# Mutating a minibinder against a HicB family antitoxin

The target is a bacterial type II toxin-antitoxin system HicB family antitoxin.

Target sequence: MSDYVVVFERAEDGGWGAYLPDLPGVVALGTSQDEVSDRIREAVDAYAKEMTEIGQPLPKPIATTGTIQAA

Starting binder sequence: SKEAEAQARIFVQNVSSPKDAKRAFRLLFKQEDDVLELLEMARAMYKEKKENGEDSEEIDEILEFIDELIKDYRENQ

Predicted complex (target, then binder):
Amino acid sequence: MSDYVVVFERAEDGGWGAYLPDLPGVVALGTSQDEVSDRIREAVDAYAKEMTEIGQPLPKPIATTGTIQAA
Amino acid sequence: SKEAEAQARIFVQNVSSPKDAKRAFRLLFKQEDDVLELLEMARAMYKEKKENGEDSEEIDEILEFIDELIKDYRENQ
């Protein structure tokens, strides 16, 4: 089991999106961050199932998070 | 590739409206420099959904958007 970083992004119209730096192509959209959090988890689970079915390993999680306060 | 096929399948499963498709592809372009294979596979999967009797009007809009993206990508190579 691997822990992947998720990046949540608010859209211009107030909706939300998410992606993972280590899982290209896996994205989710929703109307709230909570909804997107559920959907990105589902998307990652589905991606992992697909990769297993084709005999490919999941990418190694190498991303981490940090925050920097801008002036 | 089989990885691109898996990516496209997950994308198509989670993106069913033209508005969501435009936003979802924008997120993908942040992650990848070369998304042509993904776009082509997603296009095929949306066409399959249309052949299986899903709502074709929205799928047609998504397909038009994907076709525009593929054309722009190939012309700017």

All structures and binding effects here are computed predictions, which only experiments could confirm.

## Design 1: E3A, A6E, I10K

These mutations change Glu3, Ala6 and Ile10 in the binder's first helix. The starting binder, our initial incumbent, has no reliable docking position, so their contacts are unknown. The combination is predicted to be deleterious. The mutant's placement is also uncertain, leaving no structural explanation.

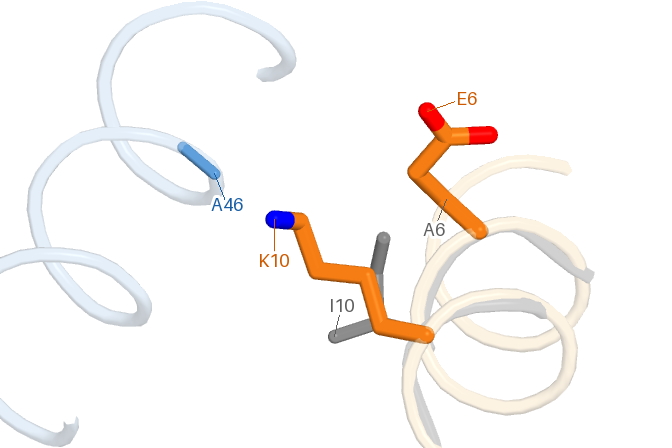
I10K and A6E near target Ala46, with the old binder overlaid on the new pose, old side chains in gray, new ones in orange and target residues in blue. Only one of the repeated predictions is pictured each time, with dashes for its possible hydrogen bonds; the description keeps to bonds found in a majority of the models.

## Design 2: L27K

Leu27, in the binder's second helix and with no assignable partners, becomes lysine. The design is inferior by the score. It still does not dock convincingly, though the result suggests that a positive charge suits this position less than a hydrocarbon side chain.

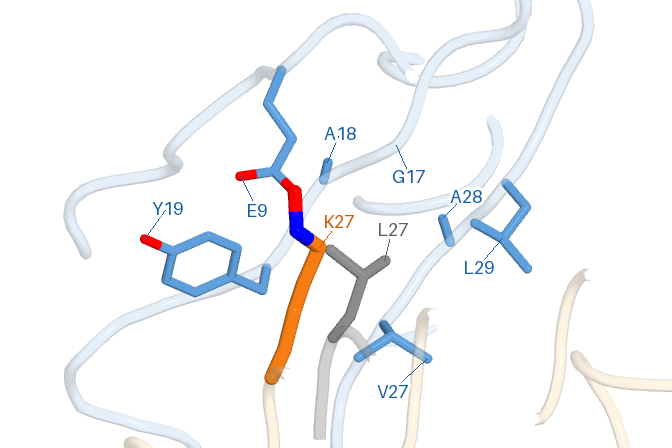
L27K with target Glu9, Tyr19, Val27 and Leu29.

## Design 3: A24L, L28W, Q31M

Ala24, Leu28 and Gln31 of the binder's second helix, whose contacts are likewise unknown, give way to larger or more hydrophobic residues. This is predicted to be deleterious. No trustworthy pose emerges, and the loss cannot be traced to any one mutation.

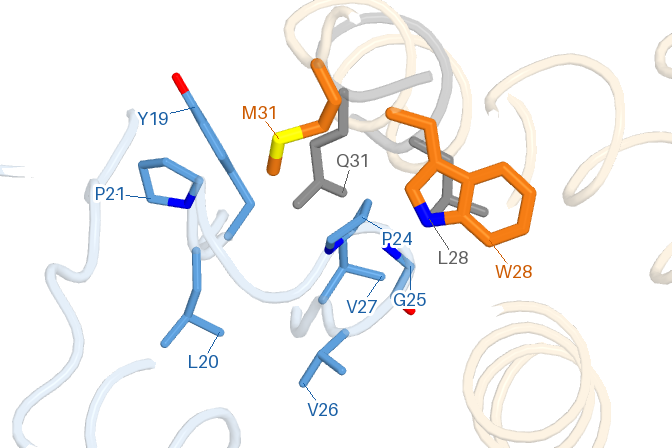
Q31M and L28W with target Tyr19, Pro21, Pro24 and Val26.

## Design 4: I10V, L27M

Binder Ile10 is shortened to valine and Leu27 becomes methionine, neither having had defined partners. The pair is predicted to be beneficial, and this design becomes the incumbent.

An interface can now be read. Val10 rests against Ala46 and Tyr47 on a target helix, while Met27 lies across the target's strands, touching Glu9, Gly17, Ala18, Tyr19, Val27 and Leu29. A flexible, unbranched side chain plausibly fits that largely nonpolar surface well, but this design cannot divide the credit between the mutations.

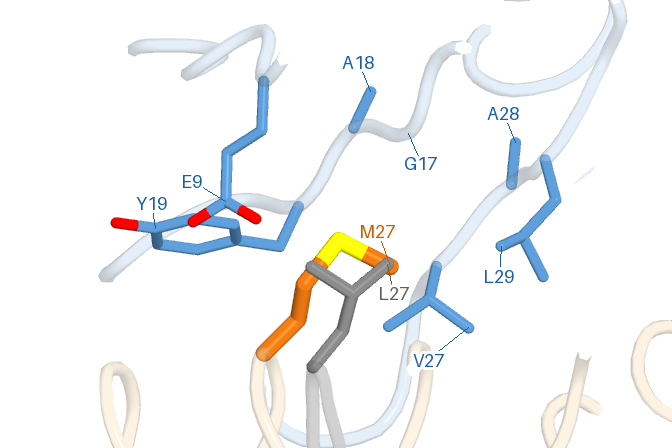
L27M with target Glu9, Gly17, Ala18, Tyr19, Val27 and Leu29.

## Design 5: Q13K, E32T

Binder Gln13, in the first helix, grazes target Ala46 and Glu50, and the loop residue Glu32 leans on target Pro24. With lysine and threonine in their places, the design is superior by the score and takes over as incumbent.

Lys13 only brushes Ala46, and Thr32 keeps the Pro24 contact. Binder Gln31 gains a hydrogen bond to the backbone of target Val26, which may contribute. The mutations also make the binder more positive, which could suit this acidic target.

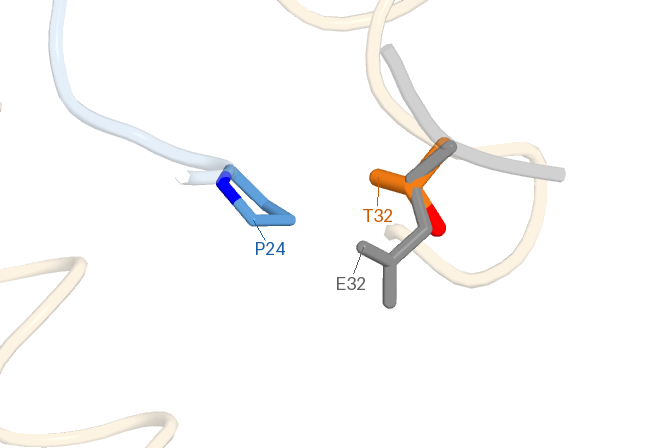
E32T beside target Pro24.

## Design 6: Q7G, R9K

In the binder's first helix, Gln7 sits against target Pro24, while Arg9 lies along target Glu50 and forms a salt bridge with it. Changing them to glycine and lysine is predicted to be beneficial, and both are carried forward.

Lys9 preserves the salt bridge, and Gly7 only skims target Pro24, Gly25 and Tyr47. Nearby, binder Lys2 now reaches target Gln56, and binder Ala6 meets target Tyr47 and Met51. Glycine usually destabilizes a helix, but removing a side chain here may let the helix settle closer to the target.

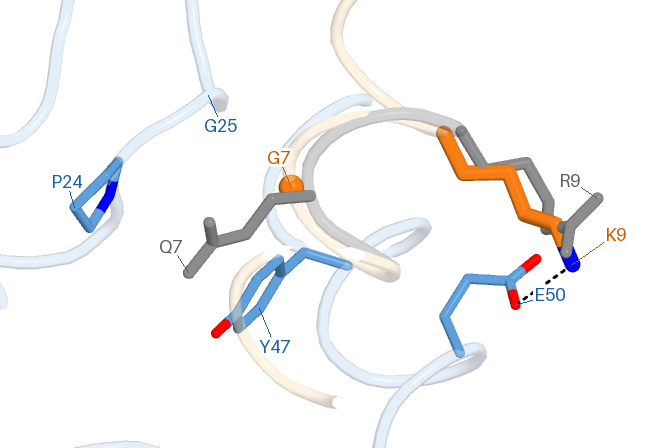
Q7G and R9K with target Pro24, Gly25, Tyr47 and Glu50.

## Design 7: V35P, M41A, S56P

Binder Val35 and Met41 lie in the third helix and Ser56 in the fourth, all without lasting target contact. The triple mutant is superior by the score and becomes the incumbent.

The new residues do not engage the target either, so contacts do not explain the gain. Proline is often accommodated at the start of a helix, and an effect on the binder's own fold is possible.

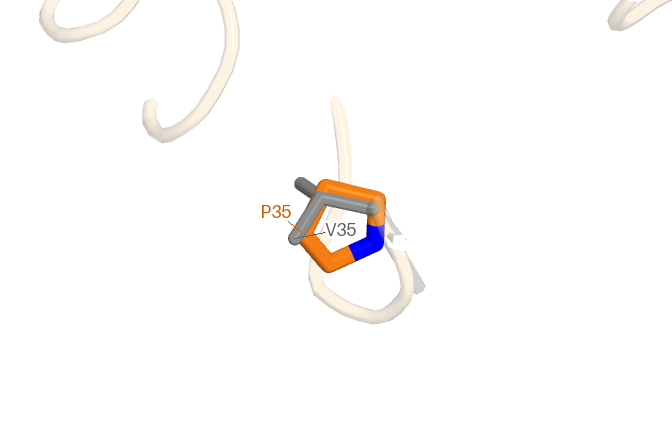
V35P, with no target residue close enough to be drawn.

## Design 8: R23F

Binder Arg23, in the second helix, hydrogen-bonds to the backbone of target Glu9 and rests on Ala11, Trp16 and Leu29. Substituting phenylalanine is predicted to be neutral, so the incumbent stays.

The ring loses the hydrogen bond, keeps the other three partners and adds packing against Glu9 and Gly17. The extra surface may just offset the lost polar interaction.

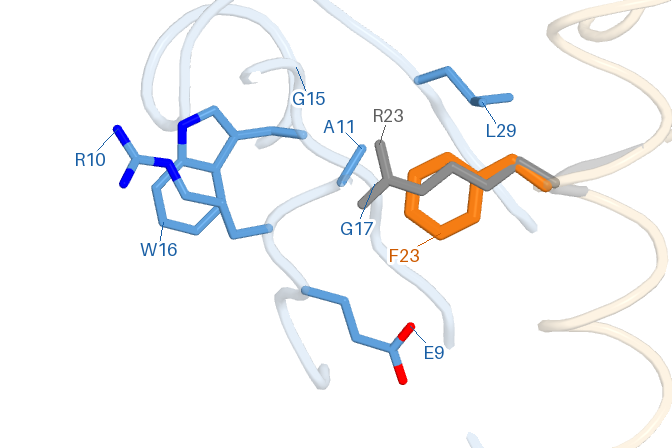
R23F with target Glu9, Ala11, Trp16, Gly17 and Leu29.

## Design 9: K19A, D20N, K30N

Three charges leave the binder's second helix. Lys19 pairs with target Asp13, Asp20 touches target Leu29, and Lys30 pairs with target Glu9 while lying against Tyr19. The design is level with the incumbent by the score and is not kept.

Both salt bridges disappear. Asn20 still touches Leu29, and Asn30 stays against Tyr19 and hydrogen-bonds to it. The salt bridges may be worth little, as is common for exposed ones, or the other changes may compensate.

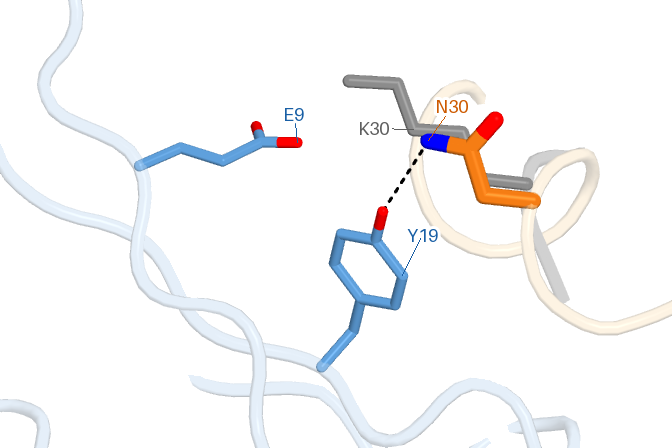
K30N with target Glu9 and Tyr19.

## Design 10: F11H, M27Y, T32I

Binder Phe11, in the first helix, covers target Gly25 and Val27. Met27 spans the target's strands from Gly17 to Leu29, and Thr32 touches target Pro24. Mutating all three is predicted to be strongly deleterious, and the design is discarded.

The binder no longer has a reliable pose. Histidine is more polar than phenylalanine, and tyrosine is bulkier and stiffer than methionine. Either could disrupt the packing around target Val27, although T32I cannot be cleared of blame.

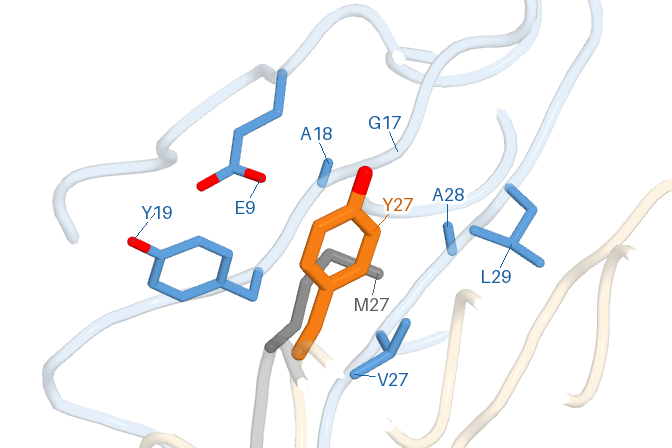
M27Y with target Gly17, Ala18, Tyr19, Val27 and Leu29.

## Design 11: D20N, R23M

Binder Asp20 and Arg23 both touch target Leu29, and Arg23 also reaches Ala11, Trp16 and the Glu9 backbone. Their replacement is predicted to be neutral, leaving the incumbent in place.

Asn20 keeps its contact. Met23 lies against Glu9, Ala11, Gly17 and Leu29 without the hydrogen bond, and binder Leu28 slips off target Pro24. Position 23 seems to accept different side chains that cover Ala11 and Leu29.

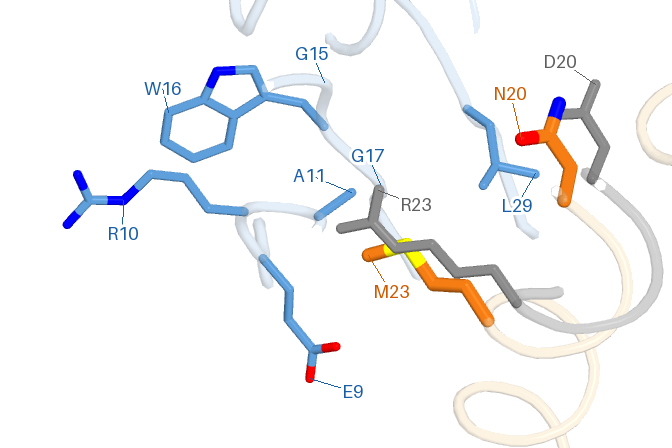
R23M and D20N with target Glu9, Ala11, Gly17 and Leu29.

## Design 12: R26K

Binder Arg26, in the second helix, has no persistent target partner. With lysine there, the score is essentially unchanged and the incumbent stands. Lys26 also makes no lasting contact and retains the charge, which probably explains the indifference.

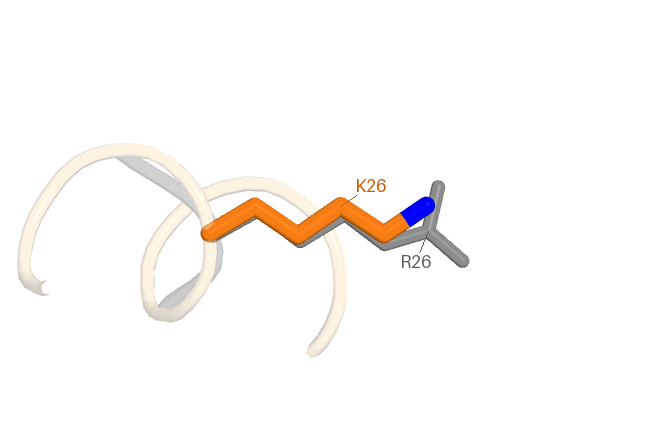
R26K, with no target residue near enough to be shown.

## Design 13: E3I

Binder Glu3, near the start of the first helix, lies against target Met51. Isoleucine in its place is predicted to be beneficial, giving a new incumbent.

Ile3 touches both Met51 and Gln56, although binder Ala6 loses its contacts with target Tyr47 and Met51. The gain belongs to this single mutation, probably because a hydrophobic side chain is a better neighbor for methionine than a carboxylate is. Removing a negative charge near an acidic target may also help.

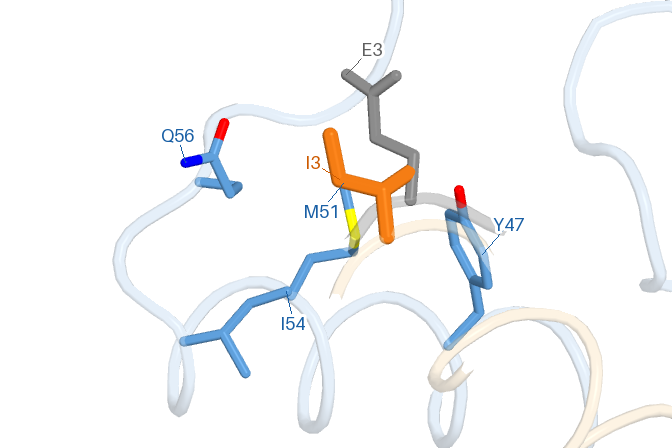
E3I with target Tyr47, Met51, Ile54 and Gln56.

## Design 14: R23F, F29L, N76Q

In this incumbent, binder Arg23 rests on target Ala11 and Leu29. Binder Phe29 in the second helix and Asn76 in the fourth have no regular target contact. Together the mutations are predicted to be neutral and are not adopted.

Phe23 adds target Glu9, Trp16 and Gly17, while the other two positions remain uninvolved. A backbone hydrogen bond also appears between binder Phe11 and target Gly25. More contacts evidently need not mean better predicted binding.

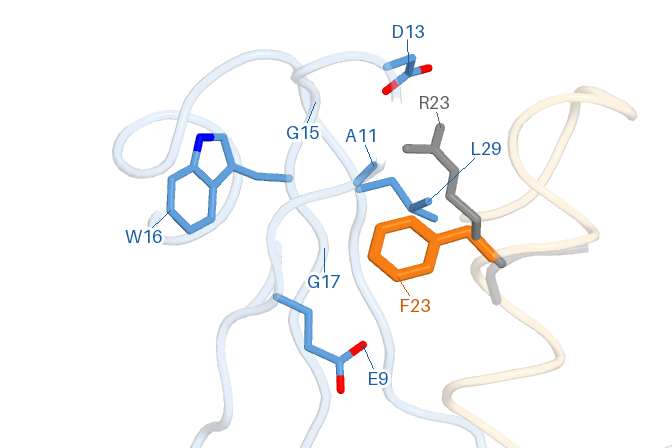
R23F with target Glu9, Ala11, Trp16, Gly17 and Leu29.

## Design 15: R23F, E57K

The change at binder Arg23, which touches target Ala11 and Leu29, is paired with a charge reversal at Glu57, a fourth-helix residue outside the interface. The design ties with the incumbent by the score and is set aside.

Phe23 makes the same contacts as before, Lys57 finds no partner, and binder Arg26 gains a salt bridge to target Glu9. This edge of the interface appears to rearrange with little consequence.

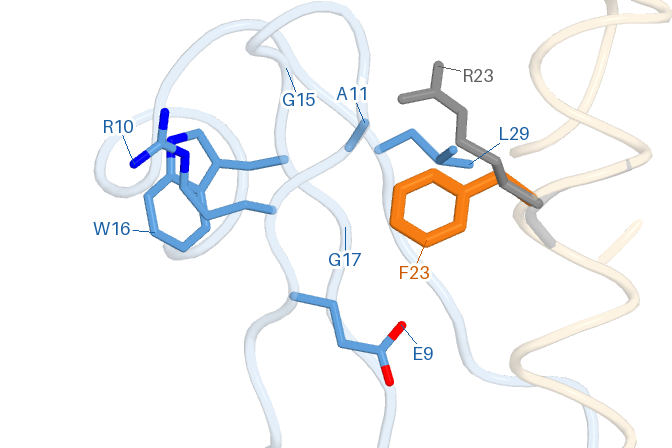
R23F with target Glu9, Arg10, Ala11, Trp16, Gly17 and Leu29.

## Design 16: M27L

Binder Met27, now touching target Ala18, Tyr19, Val27 and Leu29, reverts to leucine. The reversion is predicted to be deleterious, so methionine stays.

Leu27 keeps Tyr19 and Val27 and picks up Gly17, but loses Ala18 and Leu29. Binder Thr32 also comes away from target Pro24. Both side chains are hydrophobic, so shape is the likely difference: branched leucine seems less able to stretch across the strands. This supports a role for L27M in Design 4.

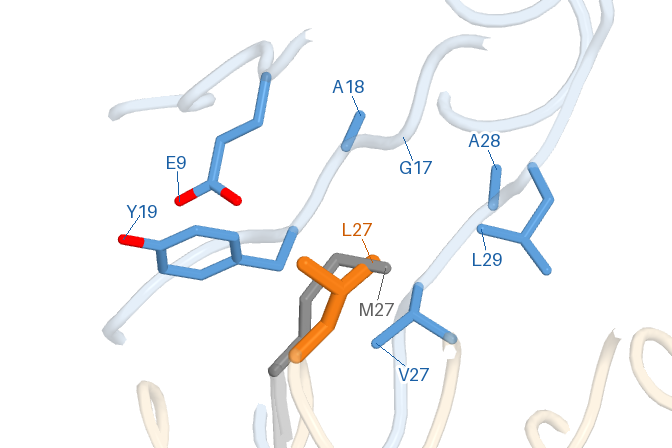
M27L with target Gly17, Ala18, Tyr19, Val27 and Leu29.

## Design 17: D20V, L38H

Binder Asp20 touches target Leu29, and Leu38, in the third helix, touches target Pro24. Introducing valine and histidine is predicted to be neutral, and the incumbent is retained.

Val20 stays on Leu29, His38 merely grazes target Gly25, and binder Lys19 loses its salt bridge to target Asp13. The lost contacts may be minor, unless the valine makes up for them.

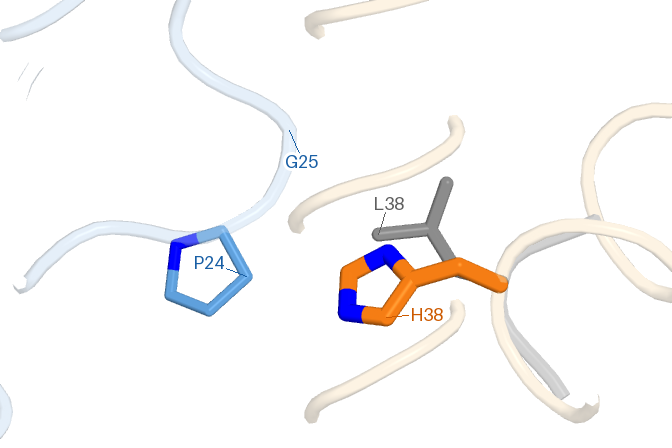
L38H with target Pro24 and Gly25.

## Design 18: F11Y, K19M, A24L

Binder Phe11 covers target Gly25 and Val27, Lys19 pairs with target Asp13, and Ala24 lightly touches target Val27 and Leu29. The mutant is far inferior by the score and is rejected.

Tyr11 keeps only Val27, and Met19 has no lasting partner. Leu24 presses against target Val27, Ala28 and Leu29, while binder Met27 loses Leu29. Since the Lys19 salt bridge was lost without a net penalty in Designs 9 and 17, the likelier culprits are the added hydroxyl at position 11 and crowding at position 24. Neither is tested alone.

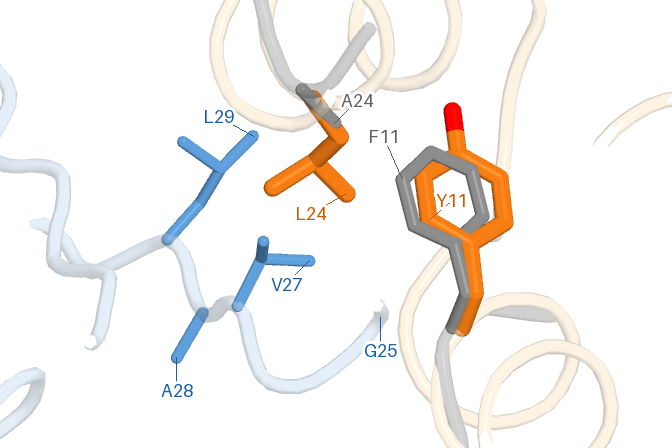
A24L and F11Y with target Gly25, Val27, Ala28 and Leu29.

## Design 19: D20G

Binder Asp20, against target Leu29, becomes glycine. The effect is predicted to be neutral, and aspartate stays. Gly20 makes only a glancing contact with Leu29. Together with the asparagine and valine variants, this suggests that the side chain here matters little.

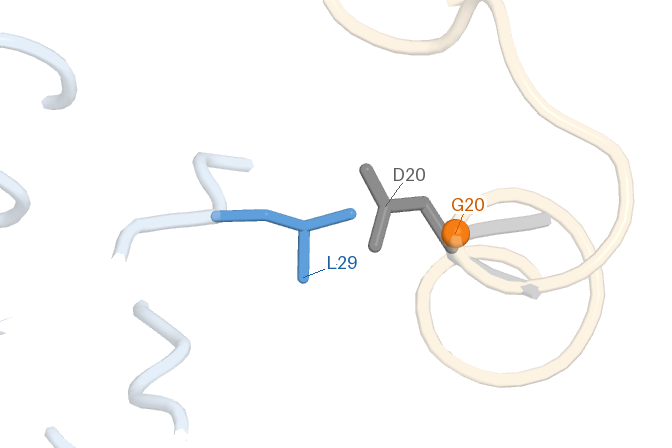
D20G beside target Leu29.

## The resulting binder

The best binder is Design 13, which carries E3I, Q7G, R9K, I10V, Q13K, L27M, E32T, V35P, M41A and S56P. It is far superior to the start by the score, and its interface is predicted with confidence.

Final binder sequence: SKIAEAGAKVFVKNVSSPKDAKRAFRMLFKQTDDPLELLEAARAMYKEKKENGEDPEEIDEILEFIDELIKDYRENQ

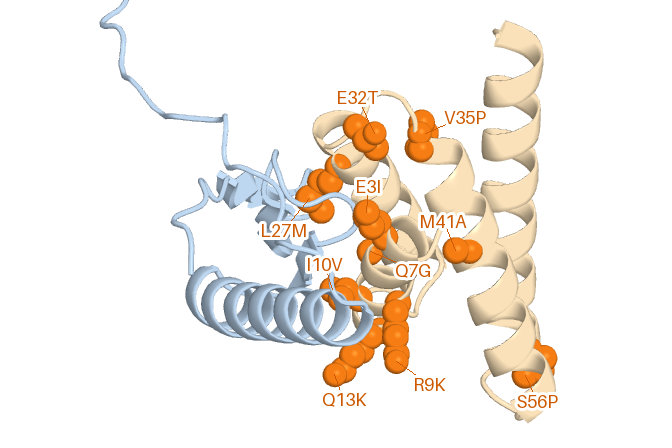
The final complex, with the target in pale blue, the binder in pale orange and side chains that differ from the start as orange spheres.

## What this target wants from a binder

The predictions favor well-fitted hydrophobic side chains on the binder's first two helices. The clearest preferences, each isolated by a single mutation, are methionine at position 27, spanning target Ala18, Tyr19, Val27 and Leu29, and isoleucine at position 3, against target Met51 and Gln56. Between these sites, binder Val10 fits among target Val26, Ala43, Ala46 and Tyr47, and binder Phe11 covers target Gly25 and Val27.

Polar side chains in the model engage the target's backbone. Binder Gln31 hydrogen-bonds to Leu20, Leu23, Gly25 and Val26, and binder Asn14 to Val27, though neither is tested individually. Binder Leu28, Thr32 and Leu38 surround target Pro24. Salt bridges link binder Lys9, Lys19 and Lys30 to target Glu50, Asp13 and Glu9, respectively, but the latter two appear replaceable. Binder positions 20 and 23 tolerate varied chemistry.

The predictions argue against leucine or lysine at binder position 27 and glutamate at position 3. On the weaker evidence of combined mutations, they also favor keeping position 24 small and avoiding polar rings at position 11 or tyrosine at position 27.